# Editing a nanobody against Microbacterium acylphosphatase

The target is acylphosphatase from Microbacterium: MRRVRVVVEGVVQGVGFRWSTARQAERRDVVGWVRNAGADRVEAELEGGSDAVDAVVDWMRQGPTGSRVDDIAIEEIAPTGATAFELRPSV

The starting nanobody, numbered sequentially along its chain: EVQLVESGGGLVQAGESLRLSCAASGSISSLNSAGWYRQPPGKQREGVAAIISSTTIIYAESVKGRFAISKANAKNTVYLQMNSLRPEDTAVYYCKVFHGFTWYWGQGTQVTVSS

Here is the predicted structure of the unmutated complex.
Amino acid sequence: MRRVRVVVEGVVQGVGFRWSTARQAERRDVVGWVRNAGADRVEAELEGGSDAVDAVVDWMRQGPTGSRVDDIAIEEIAPTGATAFELRPSV
Amino acid sequence: EVQLVESGGGLVQAGESLRLSCAASGSISSLNSAGWYRQPPGKQREGVAAIISSTTIIYAESVKGRFAISKANAKNTVYLQMNSLRPEDTAVYYCKVFHGFTWYWGQGTQVTVSS
Repeated sequence: MRRVRVVVEGVVQGVGFRWSTARQAERRDVVGWVRNAGADRVEAELEGGSDAVDAVVDWMRQGPTGSRVDDIAIEEIAPTGATAFELRPSV
Repeated sequence: EVQLVESGGGLVQAGESLRLSCAASGSISSLNSAGWYRQPPGKQREGVAAIISSTTIIYAESVKGRFAISKANAKNTVYLQMNSLRPEDTAVYYCKVFHGFTWYWGQGTQVTVSS
């Protein structure tokens, strides 16, 4: 089990990014959460098998139709044992 | 809080090499995503190279094959090896590190390549 903290920056809000990320995570049995942050960021934590987490991160680098991802970063963090993927309130 | 200190810049002639270092300190246990950006004179800051994850490294097209980014996790340091330098590589080089949903920037180190 592996957990990462992810941020994408760019034109990433108002384009279905959070919903699409949740769908990608659920397809791959990745748990965690996603939220909008500020005016131009989407933040997430993803927990699952290493390959599955990498696949969701790779998808987030592209983003859904209508987005422009200008920057992406990840940070390895300790797994929490989460059991679901959730959409969190904006910050 | 994370502090970044760049070093290794200087004046070199075209075709020579430089190695930049960026040491991270403070409340940071490891480097994951880190990168180098540069601002040429009179131009906007642009991306040069980035480590996104252990398996994903990105380079600007203009530096592919000449520059190599790497990191030493034990030292919380990211490096940029710059080979076959050209006058158009002249810029202030900045490192950028991601931690705790925050981006941290160094103060920059000058690289000047004369013909």

All structures and binding effects here are computed predictions, not experimental measurements.

## Trial 1: T to I at position 56, G to D at position 100, W to F at position 103

What do one CDR2 edit and two CDR3 edits do together? Predicted binding is stronger, and this becomes the parent sequence. I56 rests against the target's helical R61, which threonine only grazed. D100 keeps the backbone hydrogen bond to target E75 and adds a salt bridge with target R5. The smaller F103 still covers target V7 and A73 but leaves D71. The new charge pair and packing plausibly help, though no edit is isolated.

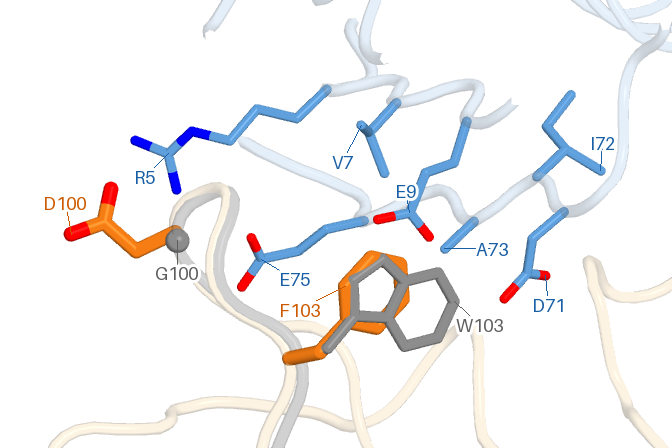
W to F at position 103 and G to D at position 100 near target R5, V7, A73 and E75, with old side chains gray, new ones orange and target residues blue. Only one of the repeated predictions is pictured each time, with dashes for its possible hydrogen bonds; the text follows the consensus of the predictions, so the two can differ.

## Trial 2: I to W at position 58, H to Y at position 99

How do larger rings in CDR2 and CDR3 fare? Predicted affinity falls, so the parent sequence stays. I58 only brushed target R61, while H99 lay against target E75 and hydrogen-bonded to it. Tyrosine may place its donor too far out, but without a reliable pose this is conjecture.

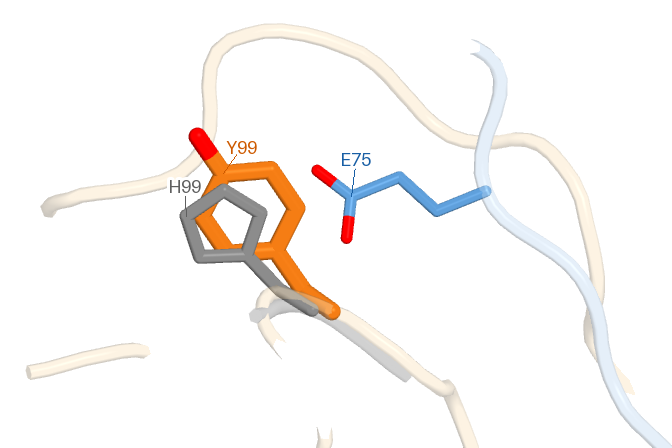
H to Y at position 99, beside target E75.

## Trial 3: T to Y at position 55, K to R at position 96, F to Q at position 103

What follows from a CDR2 ring and two CDR3 swaps? The predicted effect is strongly negative, and the edits are dropped. T55 had no lasting contact, K96 formed a salt bridge with target D71, and F103 covered target V7 and A73. Arginine preserves the charge, whereas polar glutamine seems ill suited to that nonpolar patch. The variant's placement is uncertain.

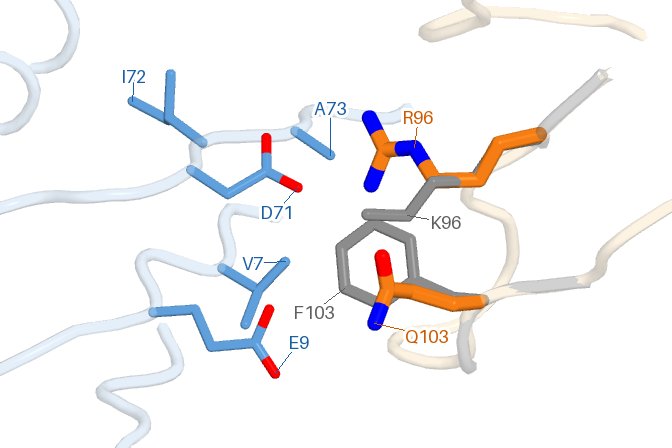
F to Q at position 103 and K to R at position 96, overlaid on the parent pose near target V7, D71 and A73.

## Trial 4: S to E at position 33, F to M at position 101, F to D at position 103

What about acids in CDR1 and CDR3, plus a methionine? Predicted binding is much weaker, and the parent sequence stands. Binder S33 sat against target A73 and I74, hydrogen-bonding to the backbone of that strand. F101 lay across target R5, W33, E43 and E45. No dependable pose emerges; removing two rings and bringing acids toward nonpolar side chains could both hurt.

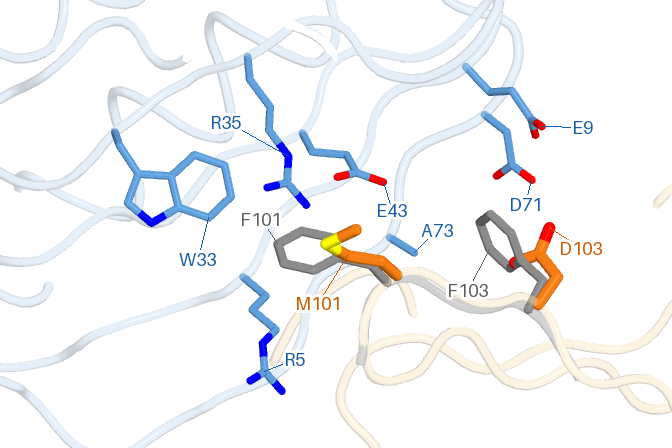
F to M at position 101 and F to D at position 103, overlaid on the parent pose near target R5, W33, E43 and A73.

## Trial 5: I to P at position 58, F to L at position 98, F to Y at position 103

How does a CDR2 proline combine with two conservative CDR3 swaps? The set is computed to be highly unfavorable and is discarded. F98 spanned target V7, A73, I74 and E75, a surface leucine may cover less fully. Proline also constrains the backbone, and tyrosine adds a hydroxyl near nonpolar residues. With the docking unresolved, each remains a suspect.

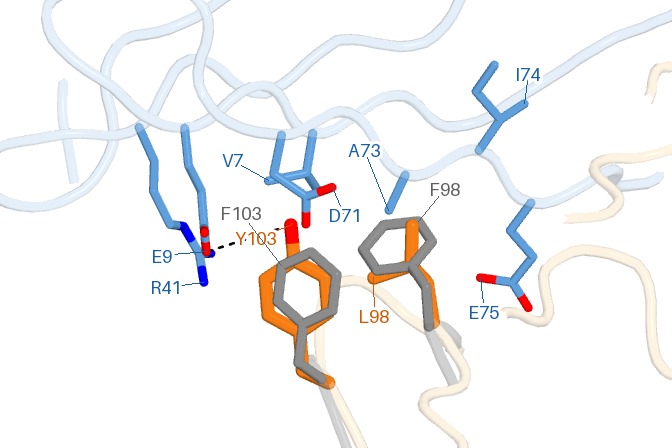
F to L at position 98 and F to Y at position 103, near target V7, A73, I74 and E75.

## Trial 6: S to V at position 33, F to L at position 98

And if that leucine accompanies a CDR1 valine? Predicted affinity falls sharply, leaving the parent sequence unchanged. Branched valine lacks the hydroxyl that serine can offer the backbone of target I74, and the ring over target A73 is gone again. Either could explain why no convincing complex forms.

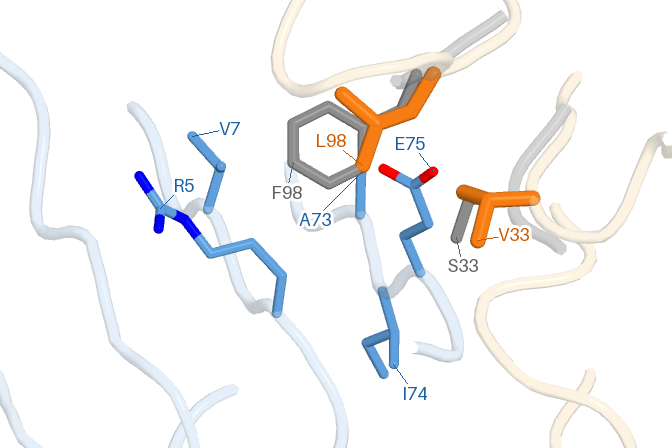
F to L at position 98 and S to V at position 33, near target V7, A73 and I74.

## Trial 7: S to N at position 33, F to Y at position 101

What if CDR1 stays polar and CDR3 stays aromatic? The predicted effect is heavily negative, so neither edit is kept. Asparagine may be too bulky beside target I74, and tyrosine's hydroxyl needs room where F101 met target R5, W33 and E43. The modelled pose is too doubtful to tell.

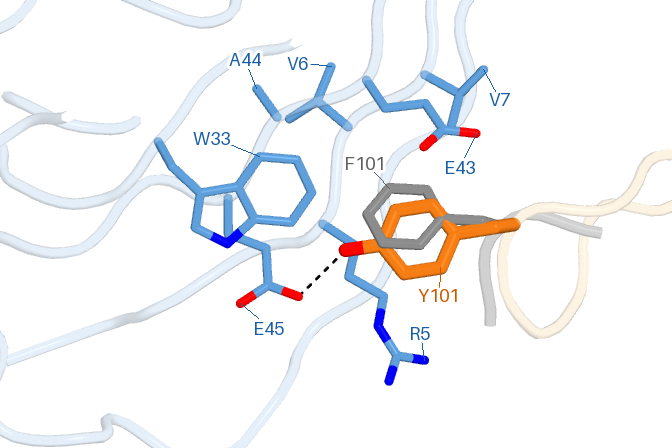
F to Y at position 101, near target R5, W33, E43 and E45.

## Trial 8: F to Y at position 98, F to M at position 101

What happens when only these CDR3 rings change? Predicted binding is far weaker, and the parent sequence remains. Tyrosine adds polarity near target V7 and A73, while methionine offers no flat face to target R5 and W33. Although no trustworthy pose results, at least one phenylalanine evidently matters.

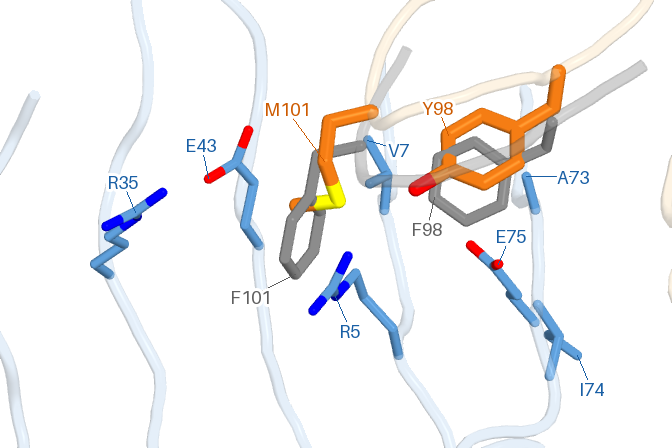
F to M at position 101 and F to Y at position 98, near target R5, V7, E43 and A73.

## Trial 9: S to G at position 33, I to E at position 58

How do a CDR1 glycine and a CDR2 acid behave? The pair is computed to be unfavorable and is set aside. Glycine removes the side chain beside target A73 and I74 and may loosen the backbone pairing. Glutamate could complement target R61, but the binder cannot be placed with confidence.

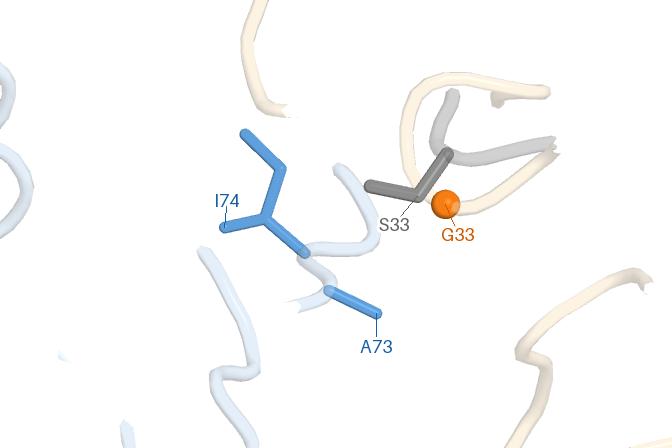
S to G at position 33, beside target A73 and I74.

## Trial 10: H to D at position 99, D to G at position 100

What if CDR3's acid moves one place? Predicted affinity drops steeply, and the parent sequence holds. The pose is uncertain, but D99 would face a like charge in target E75, and G100 cannot form the salt bridge with target R5.

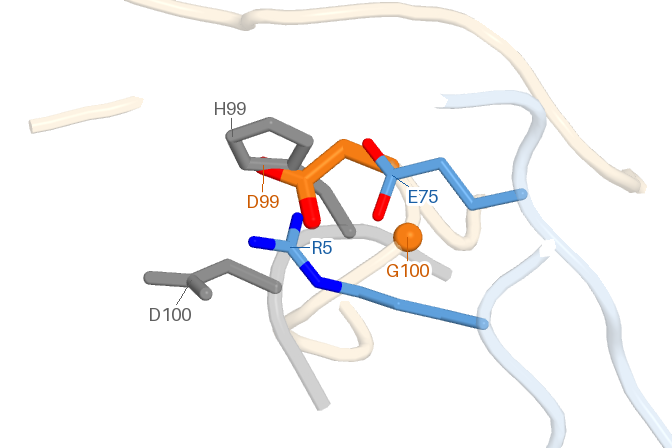
D to G at position 100 and H to D at position 99, overlaid on the parent pose near target R5 and E75.

## Trial 11: F to H at position 98, D to S at position 100, F to G at position 103

How does CDR3 fare with three smaller residues? The predicted effect is markedly negative, and none carries forward. Nonpolar cover for target V7 and A73 shrinks, and target R5 loses its charge partner. These losses probably compound, though no firm pose shows it.

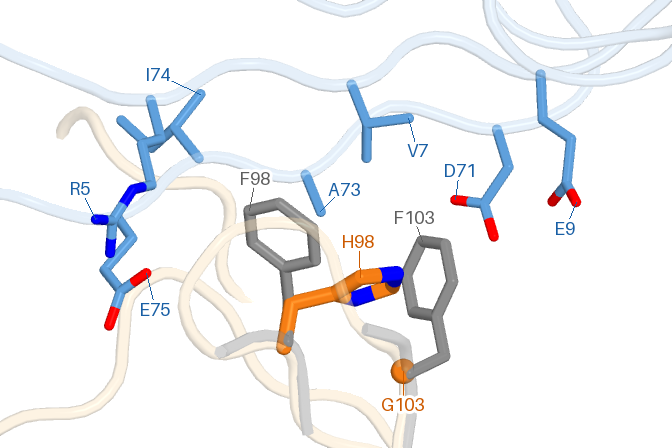
F to H at position 98 and F to G at position 103, overlaid on the parent pose near target V7, A73 and I74.

## Trial 12: S to N at position 30, F to G at position 98

What does a CDR3 glycine do alongside a CDR1 asparagine? Predicted binding is much weaker, so the parent sequence persists. The docking is unreliable, but since S30 made no consistent contact, removing the ring from target V7, A73, I74 and E75 is the likelier cause.

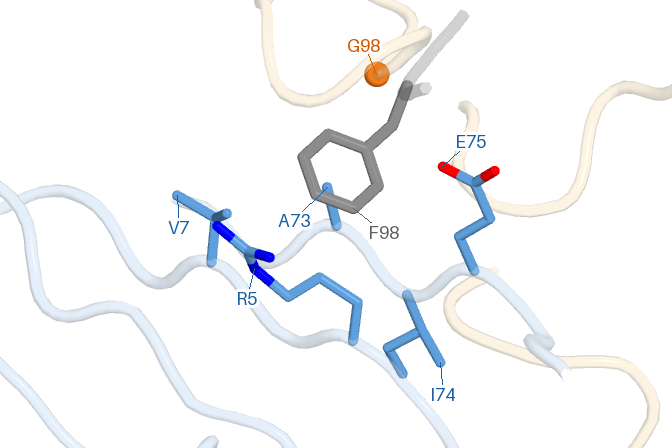
F to G at position 98, near target V7, A73, I74 and E75.

## Trial 13: N to H at position 32, I to E at position 58

What if the CDR2 glutamate is paired with a CDR1 histidine? Predicted affinity rises, giving a new parent sequence. Like asparagine, H32 lies against target E75 and E76 and hydrogen-bonds to the latter's backbone. E58 turns a glancing contact into a salt bridge with target R61, the likely gain. This suggests G33 was the liability in trial 9.

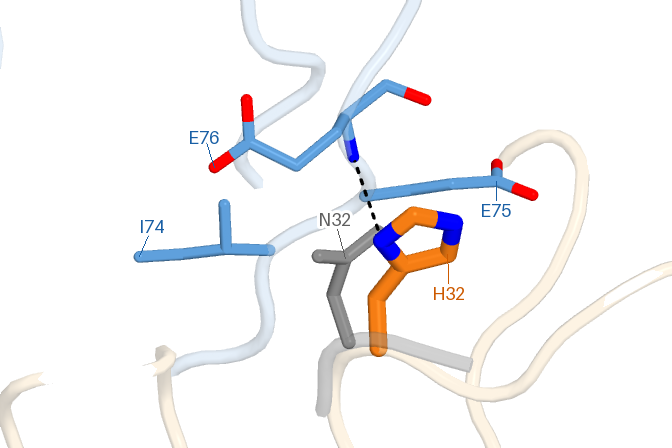
N to H at position 32, beside target I74, E75 and E76.

## Trial 14: H to G at position 32, T to S at position 55

What comes of trimming CDR1 and CDR2? The predicted effect is positive, and both edits join the parent sequence. G32 gives up histidine's packing and hydrogen bond, only skimming target I74 and E75, while S55 loses a faint contact with target D54. Binder F101 gains target V7, but framework Y37 loses its hydrogen bond to target D71. These contacts do not clearly explain the gain.

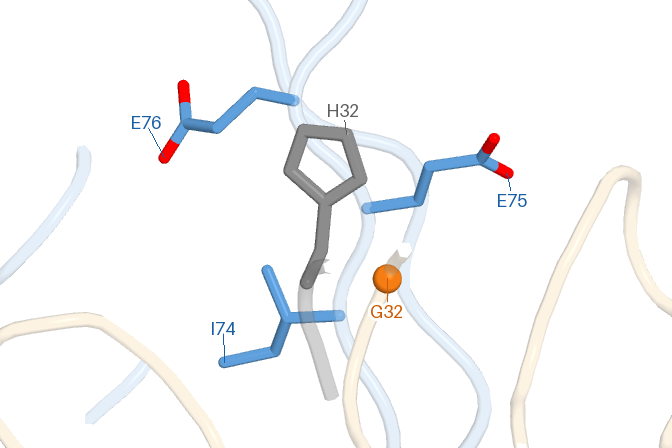
H to G at position 32, beside target I74, E75 and E76.

## Trial 15: G to S at position 32, F to I at position 101

How do a CDR1 serine and a CDR3 isoleucine fare? They are computed to be very unfavorable and are not retained. F101 covered target R5, V7, W33 and E43, with a backbone hydrogen bond to target R41. Branched isoleucine may not reproduce that broad fit, and no credible pose appears.

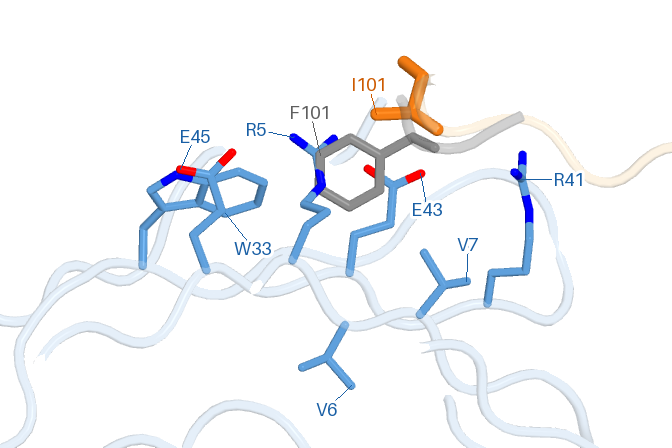
F to I at position 101, near target R5, V7, W33 and E43.

## Trial 16: G to S at position 32, D to Q at position 100

And the same serine with a CDR3 glutamine? Predicted binding is weaker, so the parent sequence is kept. S32 restores packing on target E75 and the hydrogen bond to target E76's backbone, and binder Y37 again bonds to target D71. However, binder F101 leaves target V7, and neutral Q100 keeps its backbone bond to target E75 but loses the salt bridge with target R5, plausibly the main cost. Because S32 permits a defined pose here, I101 looks more responsible for trial 15.

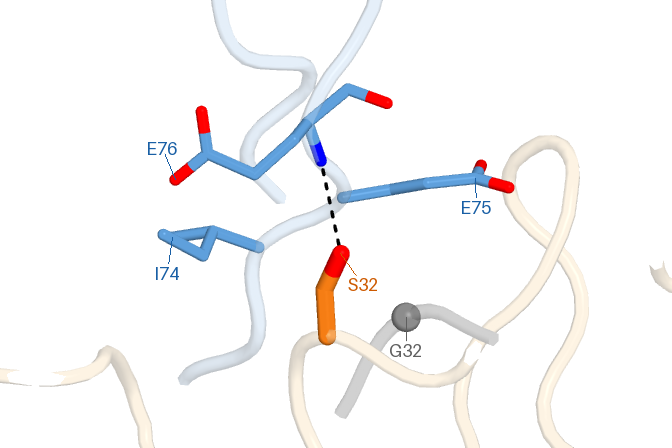
G to S at position 32, beside target I74, E75 and E76.

## The resulting design

The best design comes from trial 14 and carries G32, S55, I56, E58, D100 and F103. Its predicted binding is much stronger than the starting nanobody's, with moderate confidence in the interface.

Its sequence is: EVQLVESGGGLVQAGESLRLSCAASGSISSLGSAGWYRQPPGKQREGVAAIISSSIIEYAESVKGRFAISKANAKNTVYLQMNSLRPEDTAVYYCKVFHDFTFYWGQGTQVTVSS

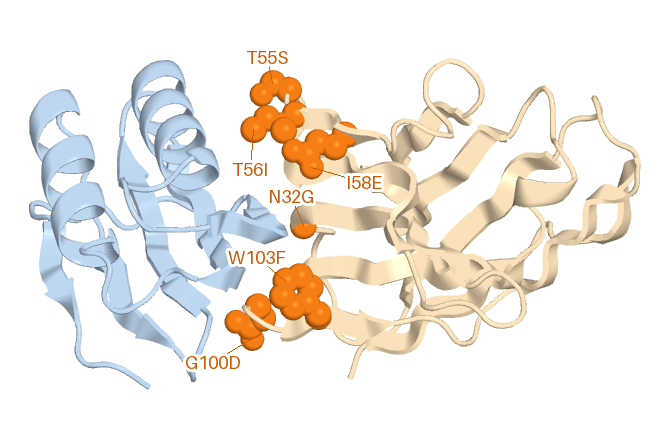
The whole final complex, with the target pale blue, the binder pale orange and side chains that differ from the start as orange spheres.

## What does this target want from a binder?

The predictions favor aromatic cover over the target's strands: binder F98 and F103 around target A73, and F101 across target R5, V7, W33 and E43. They also favor small, polar S33 pairing with the backbone of target I74, with binder I52 packing nearby and I56 against target R61.

Around this core, the models favor complementary partners: binder E58 for target R61, D100 for target R5, K96 for target D71, and hydrogen-bonding H99 for target E75. Binder position 32 tolerates having no side chain.

The predictions argue against replacing binder S33, F98 or F101, putting polar residues at position 103, placing an acid at position 99, or removing the charge at position 100. Since every trial combines edits, these individual preferences remain inferences.